# Designing a minibinder against a DUF2267 protein

The target is a DUF2267 domain-containing protein from Myxococcaceae, possibly one domain of a longer chain. Its binding site is mostly helical, with flanking loops, and mixes hydrophobic and charged side chains.

Target sequence: MAQAHENETEKQERHERRHDAHVRATYAAFIRHLCELSALPPALAECAAVSVLGALERRLMPDGARNLESQLPRLLVAFLPPAEERPPRPRRFGREALVESVAEDLQMPVDRAELVVRSVLRAFQDQISEGEADKVASNLPADLQALWRLTQ

Starting binder, 69 residues: DDEEIEEIEEAVDFMADFAERMAEKYARAASGDDDDEERRADRRESAERRAERIISLLRDELIELLAAQ

Structure prediction before any mutation:
């Protein structure tokens, strides 16, 4: 009897649609929050979130990046390459290089980019657990750790 | 209205350029010292497809964000 397979397929499709709607709502809420923190227009806020997360992913050990990403909106993480396409060793860089990278990505002056980075890091920390925030900070060099630990 | 449409088009153009920069950056970061020319070409094609996906996702979310305002 094919009835049971059709019901399970329809149930699975409905579950996937509800899951997708939730994922999009979570991402949208995150970007709106970032817009509030940064005063950026939505398009630039989306790009800023992607740029900063990408820079963090390249700086963190793979396990650390995976743990951080597990607590961020799935749609934001989807902009990053899959784990198997990532290098096994992190790039070693500090605050200045991170801010310059974001400034280049967003095509803005470095002084504006620094403010944007702080807003994005604040938004990440508002999204993730305190334990995960402490773990990320412990895996960063002192200058990035200081930037990450800013409270506003 | 025409002014609002132009602003959206400018935002989409910016996002397209951004997506290409990010995809290229990721492709460079993924490259290993022992990659041969064929693997580099495959990574370039993968980066281009990724840029197209990024552009599509950013545009879809931008429209939704603007509609909520």
């Amino acid at each position: 009897m094919a009835q049971a397979h059709e019901n399970e397929t329809e149930k699975q499709e409905r579950h996937e649609r509800r899951h997708d709607a939730h994922v999009r709502a979570t991402y949208a809420a995150f970007i709106r929050h970032l817009c509030e923190l940064s005063a950026l227009p939505p398009a630039l806020a989306e790009c800023a979130a992607v740029s900063v997360l990408g820079a963090l992913e390249r700086r963190l050990m793979p396990d650390g990046a995976r743990n951080l990403e597990s607590q961020l909106p799935r749609l934001l993480v989807a902009f990053l390459p899959p784990a198997e396409e990532r290098p096994p060793r992190p790039r070693r860089f500090g605050r200045e290089a991170l801010v310059e990278s974001v400034a280049e990505d967003l095509q803005m002056p470095v002084d504006r980019a620094e403010l944007v980075v702080r807003s994005v890091l604040r938004a990440f920390q508002d999204q993730i657990s305190e334990g995960e925030a402490d773990k990320v900070a412990s895996n960063l060099p002192a200058d990035l750790q200081a930037l990450w630990r800013l409270t506003q | 209205d025409d002014e609002e449409i132009e602003e959206i088009e400018e935002a989409v153009d910016f996002m397209a350029d951004f997506a290409e920069r990010m995809a290229e950056k990721y492709a460079r970061a993924a490259s290993g010292d022992d990659d041969d020319e064929e693997r580099r070409a495959d990574r370039r094609e993968s980066a281009e497809r990724r840029a197209e996906r990024i552009i599509s996702l950013l545009r879809d979310e931008l429209i939704e964000l603007l509609a909520a305002q």

The structures and binding effects here are computed, and only experiments could confirm them. Each step makes substitutions in the working design, the best binder so far, and is compared with it.

## M15→I + R21→L

Is M15→I + R21→L predicted to bind more strongly, more weakly or the same? More weakly.

In the binder's first helix, I15 keeps the target's A43 but loses E46. Leucine cannot make R21's hydrogen bond to the backbone of the target's D105, and it loses Q107 too. Either substitution could be responsible.

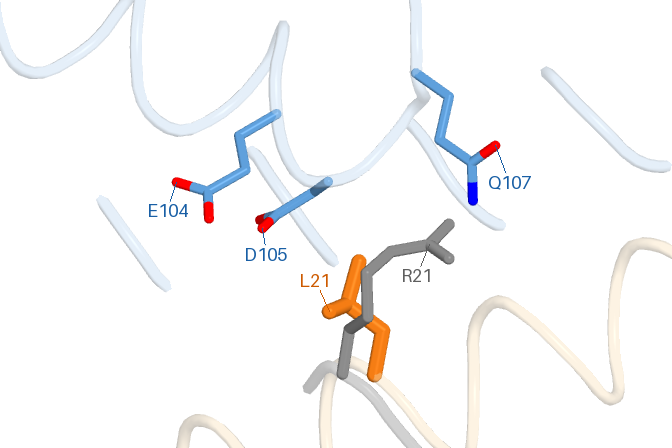
R21→L near the target's E104, D105 and Q107, with the old side chain gray, the new one orange and target residues blue. Here and below, any dashes link polar atoms that lie close in one sampled model; the text goes by what most predictions agree on, which may be fewer bonds.

## E61→R + E64→A

Is E61→R + E64→A expected to out-bind the working design? No, it falls short.

Both glutamates, in the binder's second helix, form salt bridges with the target's R24. Arginine packs against the target's Y27, L75 and F79, while alanine makes no lasting contact. Losing the charge pairing may contribute, but the binder's L58 and L62 also lose contact with the target's E46.

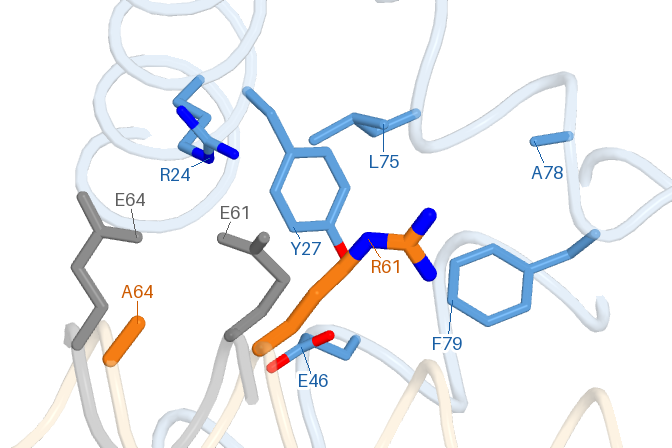
E61→R + E64→A with the target's R24, Y27, E46, L75 and F79.

## F18→W + Y26→Q + I54→F + L62→M

Is F18→W + Y26→Q + I54→F + L62→M a stronger or a weaker binder in the prediction? Neither; it is about equivalent.

W18 stays against the target's C47 and V50 and hydrogen-bonds to S51, but loses L106. Q26 bonds to the backbone of the target's F79, and F54 adds the target's E46 and V50. M62 gives up the target's P42, A43 and E46. Gains and losses may cancel.

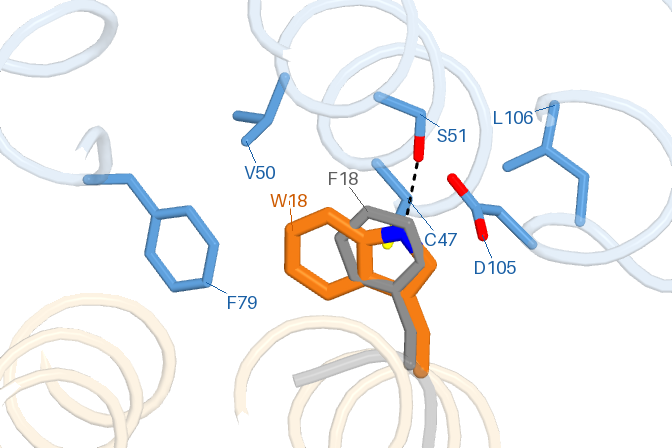
F18→W among the target's C47, V50, S51, D105 and L106.

## A30→H + L65→I

Is A30→H + L65→I likely to reinforce the interaction? Yes, it is predicted to, and both substitutions join the working design.

In the binder's loop, A30 only grazes the target, whereas histidine hydrogen-bonds to the backbone of the target's E85. I65 trades the target's R32 for P42 while keeping A28, I31 and E46. The binder's Y26 and R50 now engage E85 too, so anchoring this region may help, though neither substitution is tested alone.

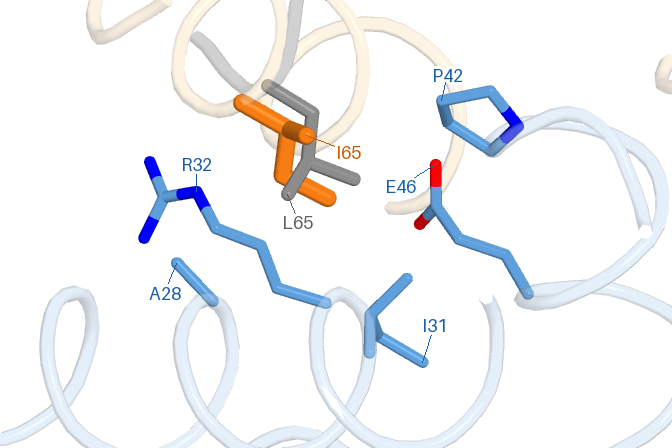
L65→I beside the target's A28, I31, R32, P42 and E46.

## F18→K + Y26→L

Where does F18→K + Y26→L fall: stronger, weaker or unchanged? Its predicted binding is far weaker.

The variant has no reliable placement on the target, so its contacts are unknown. Lysine probably suits the largely nonpolar patch around the target's C47, V50 and L106 poorly, and leucine lacks tyrosine's hydroxyl for bonding to the target's E85.

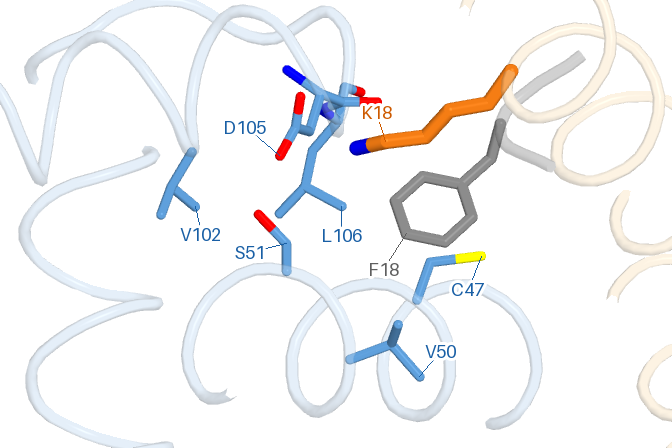
F18→K laid onto the earlier design's pose, near the target's C47, V50, S51 and L106.

## Y26→R

Can Y26→R beat the working design? No, it is predicted to fall far short.

Tyrosine packs against the target's P81 and E85 and hydrogen-bonds to E85. Arginine keeps P81 and gains a salt bridge to the target's E57, but loses E85 and approaches the target's positive R58. The lost bonds and charge repulsion probably outweigh the new pairing.

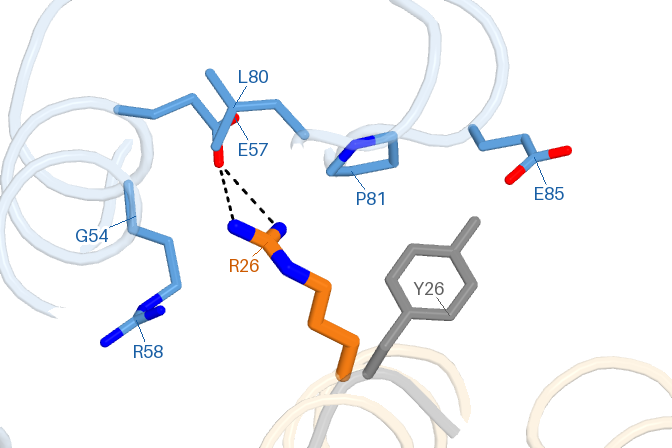
Y26→R with the target's E57, R58, P81 and E85.

## F18→I + E61→R

Which better describes F18→I + E61→R, stronger or weaker? Much weaker, by prediction.

Isoleucine is hydrophobic but smaller than phenylalanine, and it no longer reaches the target's V50 or S51. R61 loses the target's L75 and sets a positive charge near the target's R24. Both poorer filling and repulsion are plausible causes.

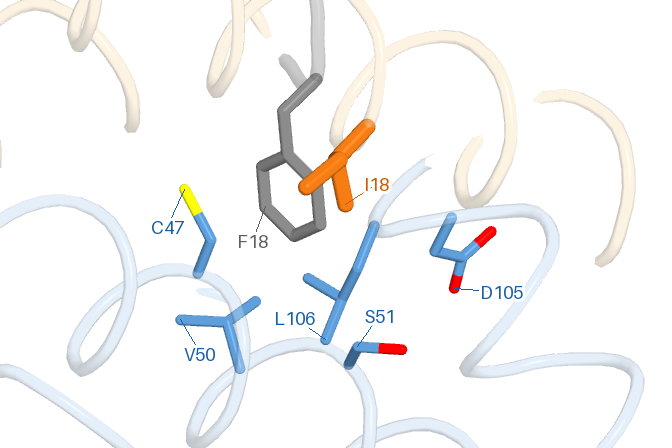
F18→I among the target's C47, V50, S51, D105 and L106.

## M15→L + L57→Y + E61→K + L66→V

Should M15→L + L57→Y + E61→K + L66→V strengthen the interaction? No, it is expected to undermine it badly.

L15 loses the target's E46, and Y57 moves from the target's F79 to R24 and L75. K61 abandons the target's R24, Y27 and L75, only brushing A28, while V66 has no stable contact. The binder's F14 and F18 also leave the target's L106, suggesting disruption across both helices.

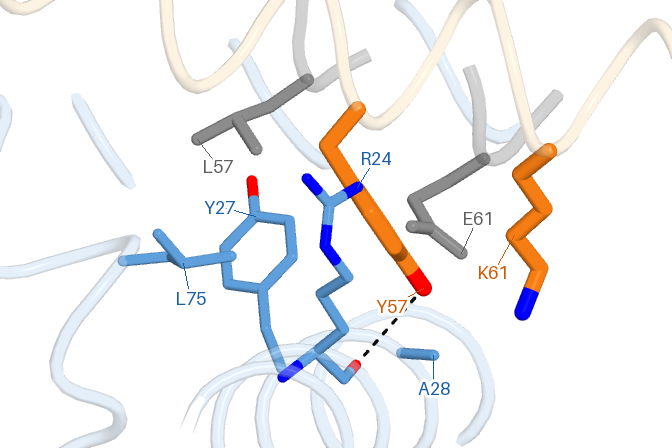
E61→K and L57→Y near the target's R24, Y27, A28 and L75, with the old binder laid onto the new pose.

## F18→M + R21→Y + L58→H + E61→Y

Does F18→M + R21→Y + L58→H + E61→Y bind better, worse or equally? Far worse, in the prediction.

M18 reaches the target's F79 but retains only C47 of its former partners. Y21 bonds to the target's D105 but loses Q107. H58 and Y61 find contacts around the target's Y27, while the binder's H30 loses its bond to the target's E85. The new contacts apparently do not make up for the old.

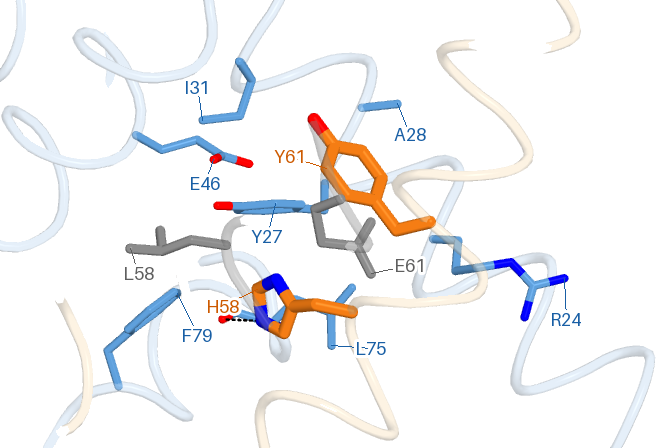
E61→Y and L58→H with the target's R24, Y27, A28, L75 and F79.

## Y26→H + R50→I

Can Y26→H + R50→I outdo the working design? No, its computed binding is much weaker.

Both new residues still touch the target's P81, but Y26's hydrogen bonds and R50's salt bridge to the target's E85 disappear. The binder's R49 pairs with E85 instead, seemingly an inadequate replacement.

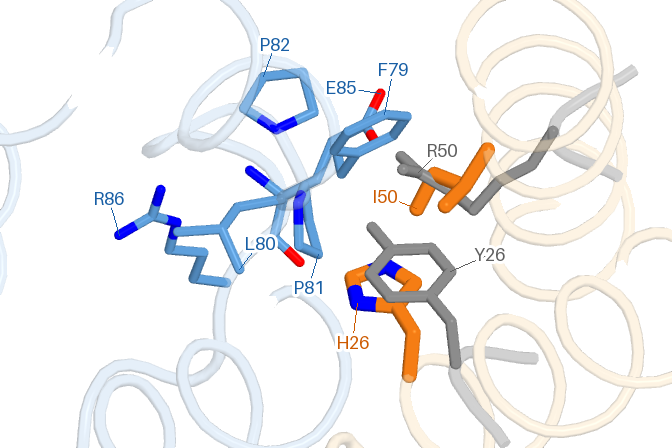
R50→I and Y26→H beside the target's F79, L80, P81 and E85.

## L62→Y + E64→L

Does L62→Y + E64→L make a stronger binder or a weaker one? A weaker one is predicted.

Y62 keeps leucine's contacts with the target's P42, A43 and E46. L64 packs against the target's R24, where E64 no longer has a lasting contact. These contacts do not explain the decline.

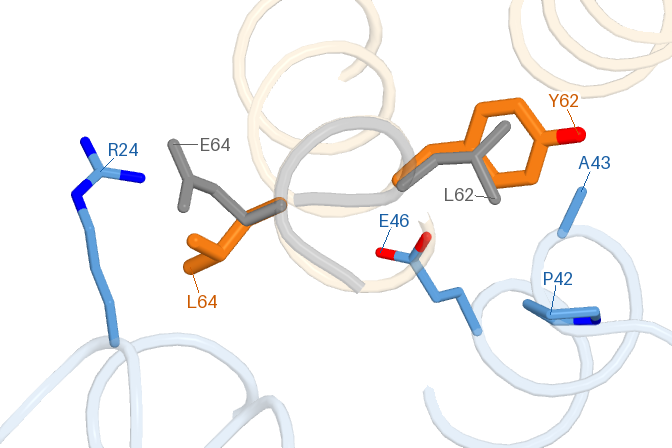
L62→Y + E64→L with the target's R24, P42, A43 and E46.

## Y26→Q + R53→K + L58→E + L66→I

Is Y26→Q + R53→K + L58→E + L66→I likely to tighten binding? No, it is predicted to loosen it greatly.

Q26 exchanges the target's E85 for the backbone of F79. E58 leaves the target's E46 and F79 for Y27, bringing charge to a partly nonpolar surface. K53 loses a faint contact with the target's A78, and I66 settles against the target's P42. Q26 appeared earlier in a tie, but Y26 then had no E85 bonds to lose.

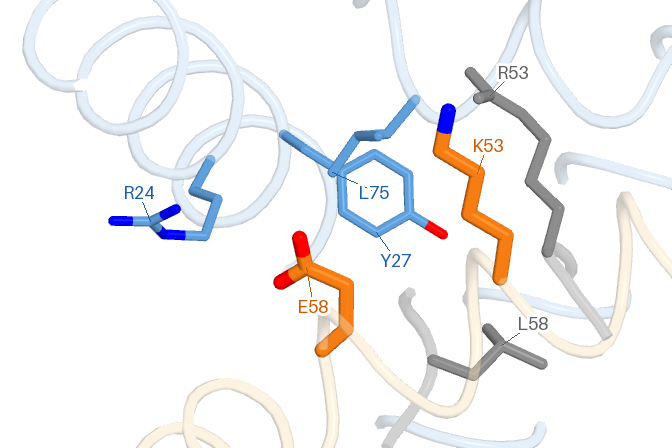
L58→E and R53→K near the target's R24, Y27 and L75, with the old binder laid onto the new pose.

## M15→R + I54→V + L58→T + L62→I

Is M15→R + I54→V + L58→T + L62→I stronger, weaker or no different? Stronger, by prediction, and the working design takes the whole set.

R15 keeps the target's A43 and turns methionine's packing against E46 into a salt bridge. In the second helix, V54 adds the target's L75 and A78 to F79, T58 shifts to the target's Y27, and I62 lies against the target's I31 and P42. Charge pairing and a closer fit of compact, branched side chains may both help, but their effects cannot be separated.

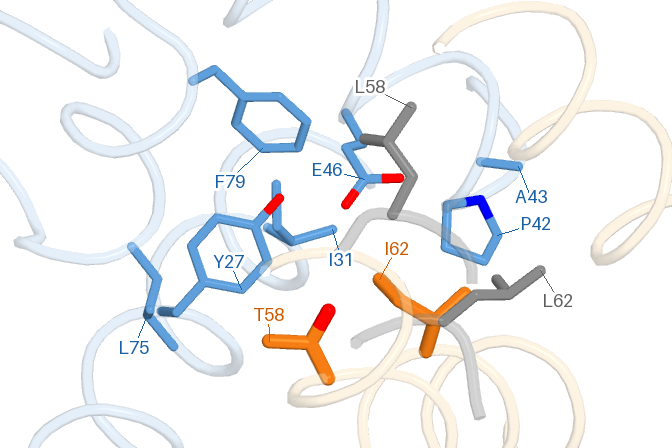
L62→I and L58→T among the target's Y27, I31, P42, E46 and F79.

## R50→H

Is R50→H expected to out-bind the working design? No, it falls far behind.

Arginine bonds to the backbone of the target's L80, lies along P81 and P82, and forms a salt bridge with E85. Histidine, shorter and usually neutral, engages only the target's F79. Reach and positive charge probably both matter, consistent with the earlier I50 variant.

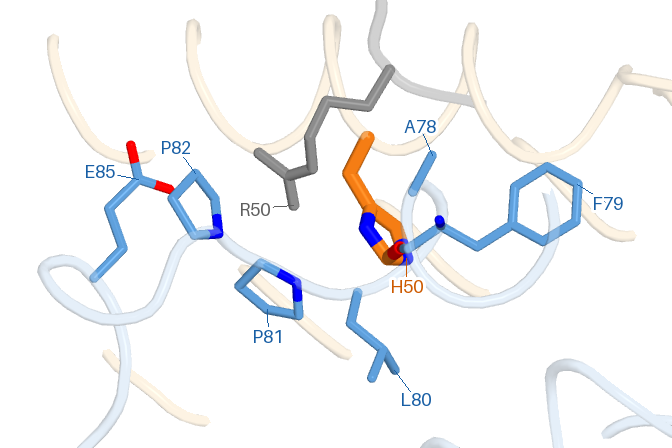
R50→H beside the target's F79, L80, P81, P82 and E85.

## A51→L

Would A51→L be better described as stronger or weaker? Stronger in the prediction, so it is carried forward.

Both alanine and leucine, in the binder's second helix, touch the target's F79, but leucine probably covers more of the ring. Elsewhere, some contacts fade, while the binder's R50 gains a bond to the F79 backbone and its F18 regains the target's D105.

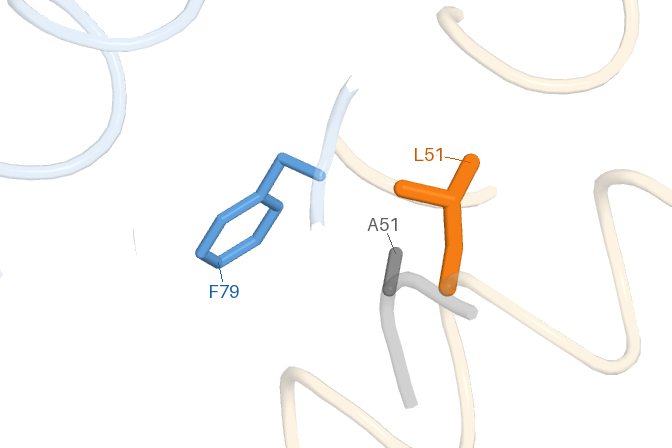
A51→L against the target's F79.

## E61→Q

Is E61→Q likely to reinforce binding? No, predicted binding stays about the same, and E61 remains.

Glutamine preserves the packing against the target's R24 and A28 but drops the salt bridge to R24. The negative charge therefore seems dispensable here.

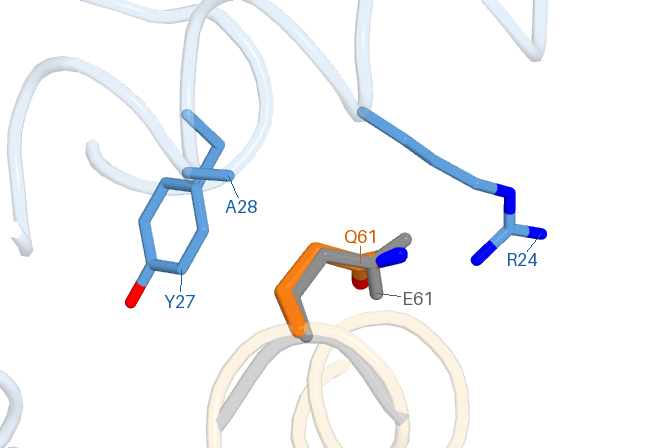
E61→Q with the target's R24, Y27 and A28.

## What the predictions favor

The best design carries M15→R + A30→H + A51→L + I54→V + L58→T + L62→I + L65→I. It has a confidently modelled interface and is predicted to bind far better than the start.

Final binder: DDEEIEEIEEAVDFRADFAERMAEKYARAHSGDDDDEERRADRRESAERRLERVISLTRDEIIEILAAQ

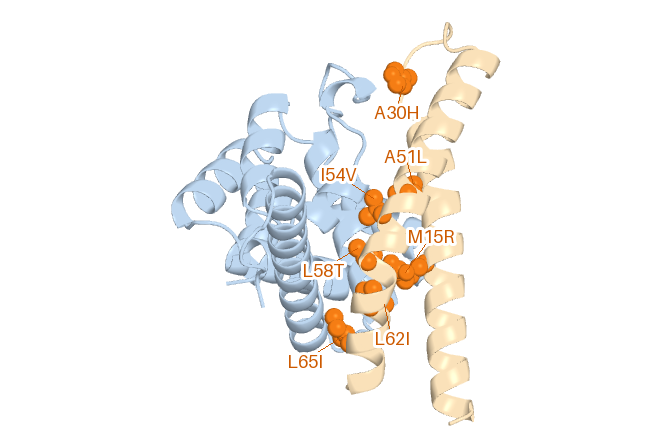
The final complex, with the target pale blue, the binder pale orange and side chains that differ from the start as orange spheres.

On the binder's first helix, the predictions favor hydrophobic F14 and aromatic F18 against the target's C47 patch, although position 18 is never varied alone. R15 pairs with the target's E46, while R21 and K25 offer long, positive side chains to the D105 region. Y26 rests against the target's P81.

On the second helix, R50 supplies reach and charge for the target's E85, and L51, V54 and I55 give nonpolar cover to the target's F79. Small, polar T58 packs against the target's Y27 and bonds to E46. Glutamate or glutamine at 61 suits the target's R24, and branched I62 and I65 fit around the target's P42.

The clearest substitutions to avoid are Y26→R and R50→H, each very costly alone in the predictions. Non-aromatic residues at 18 and positive ones at 61 also appear only in losing designs, though always alongside other changes.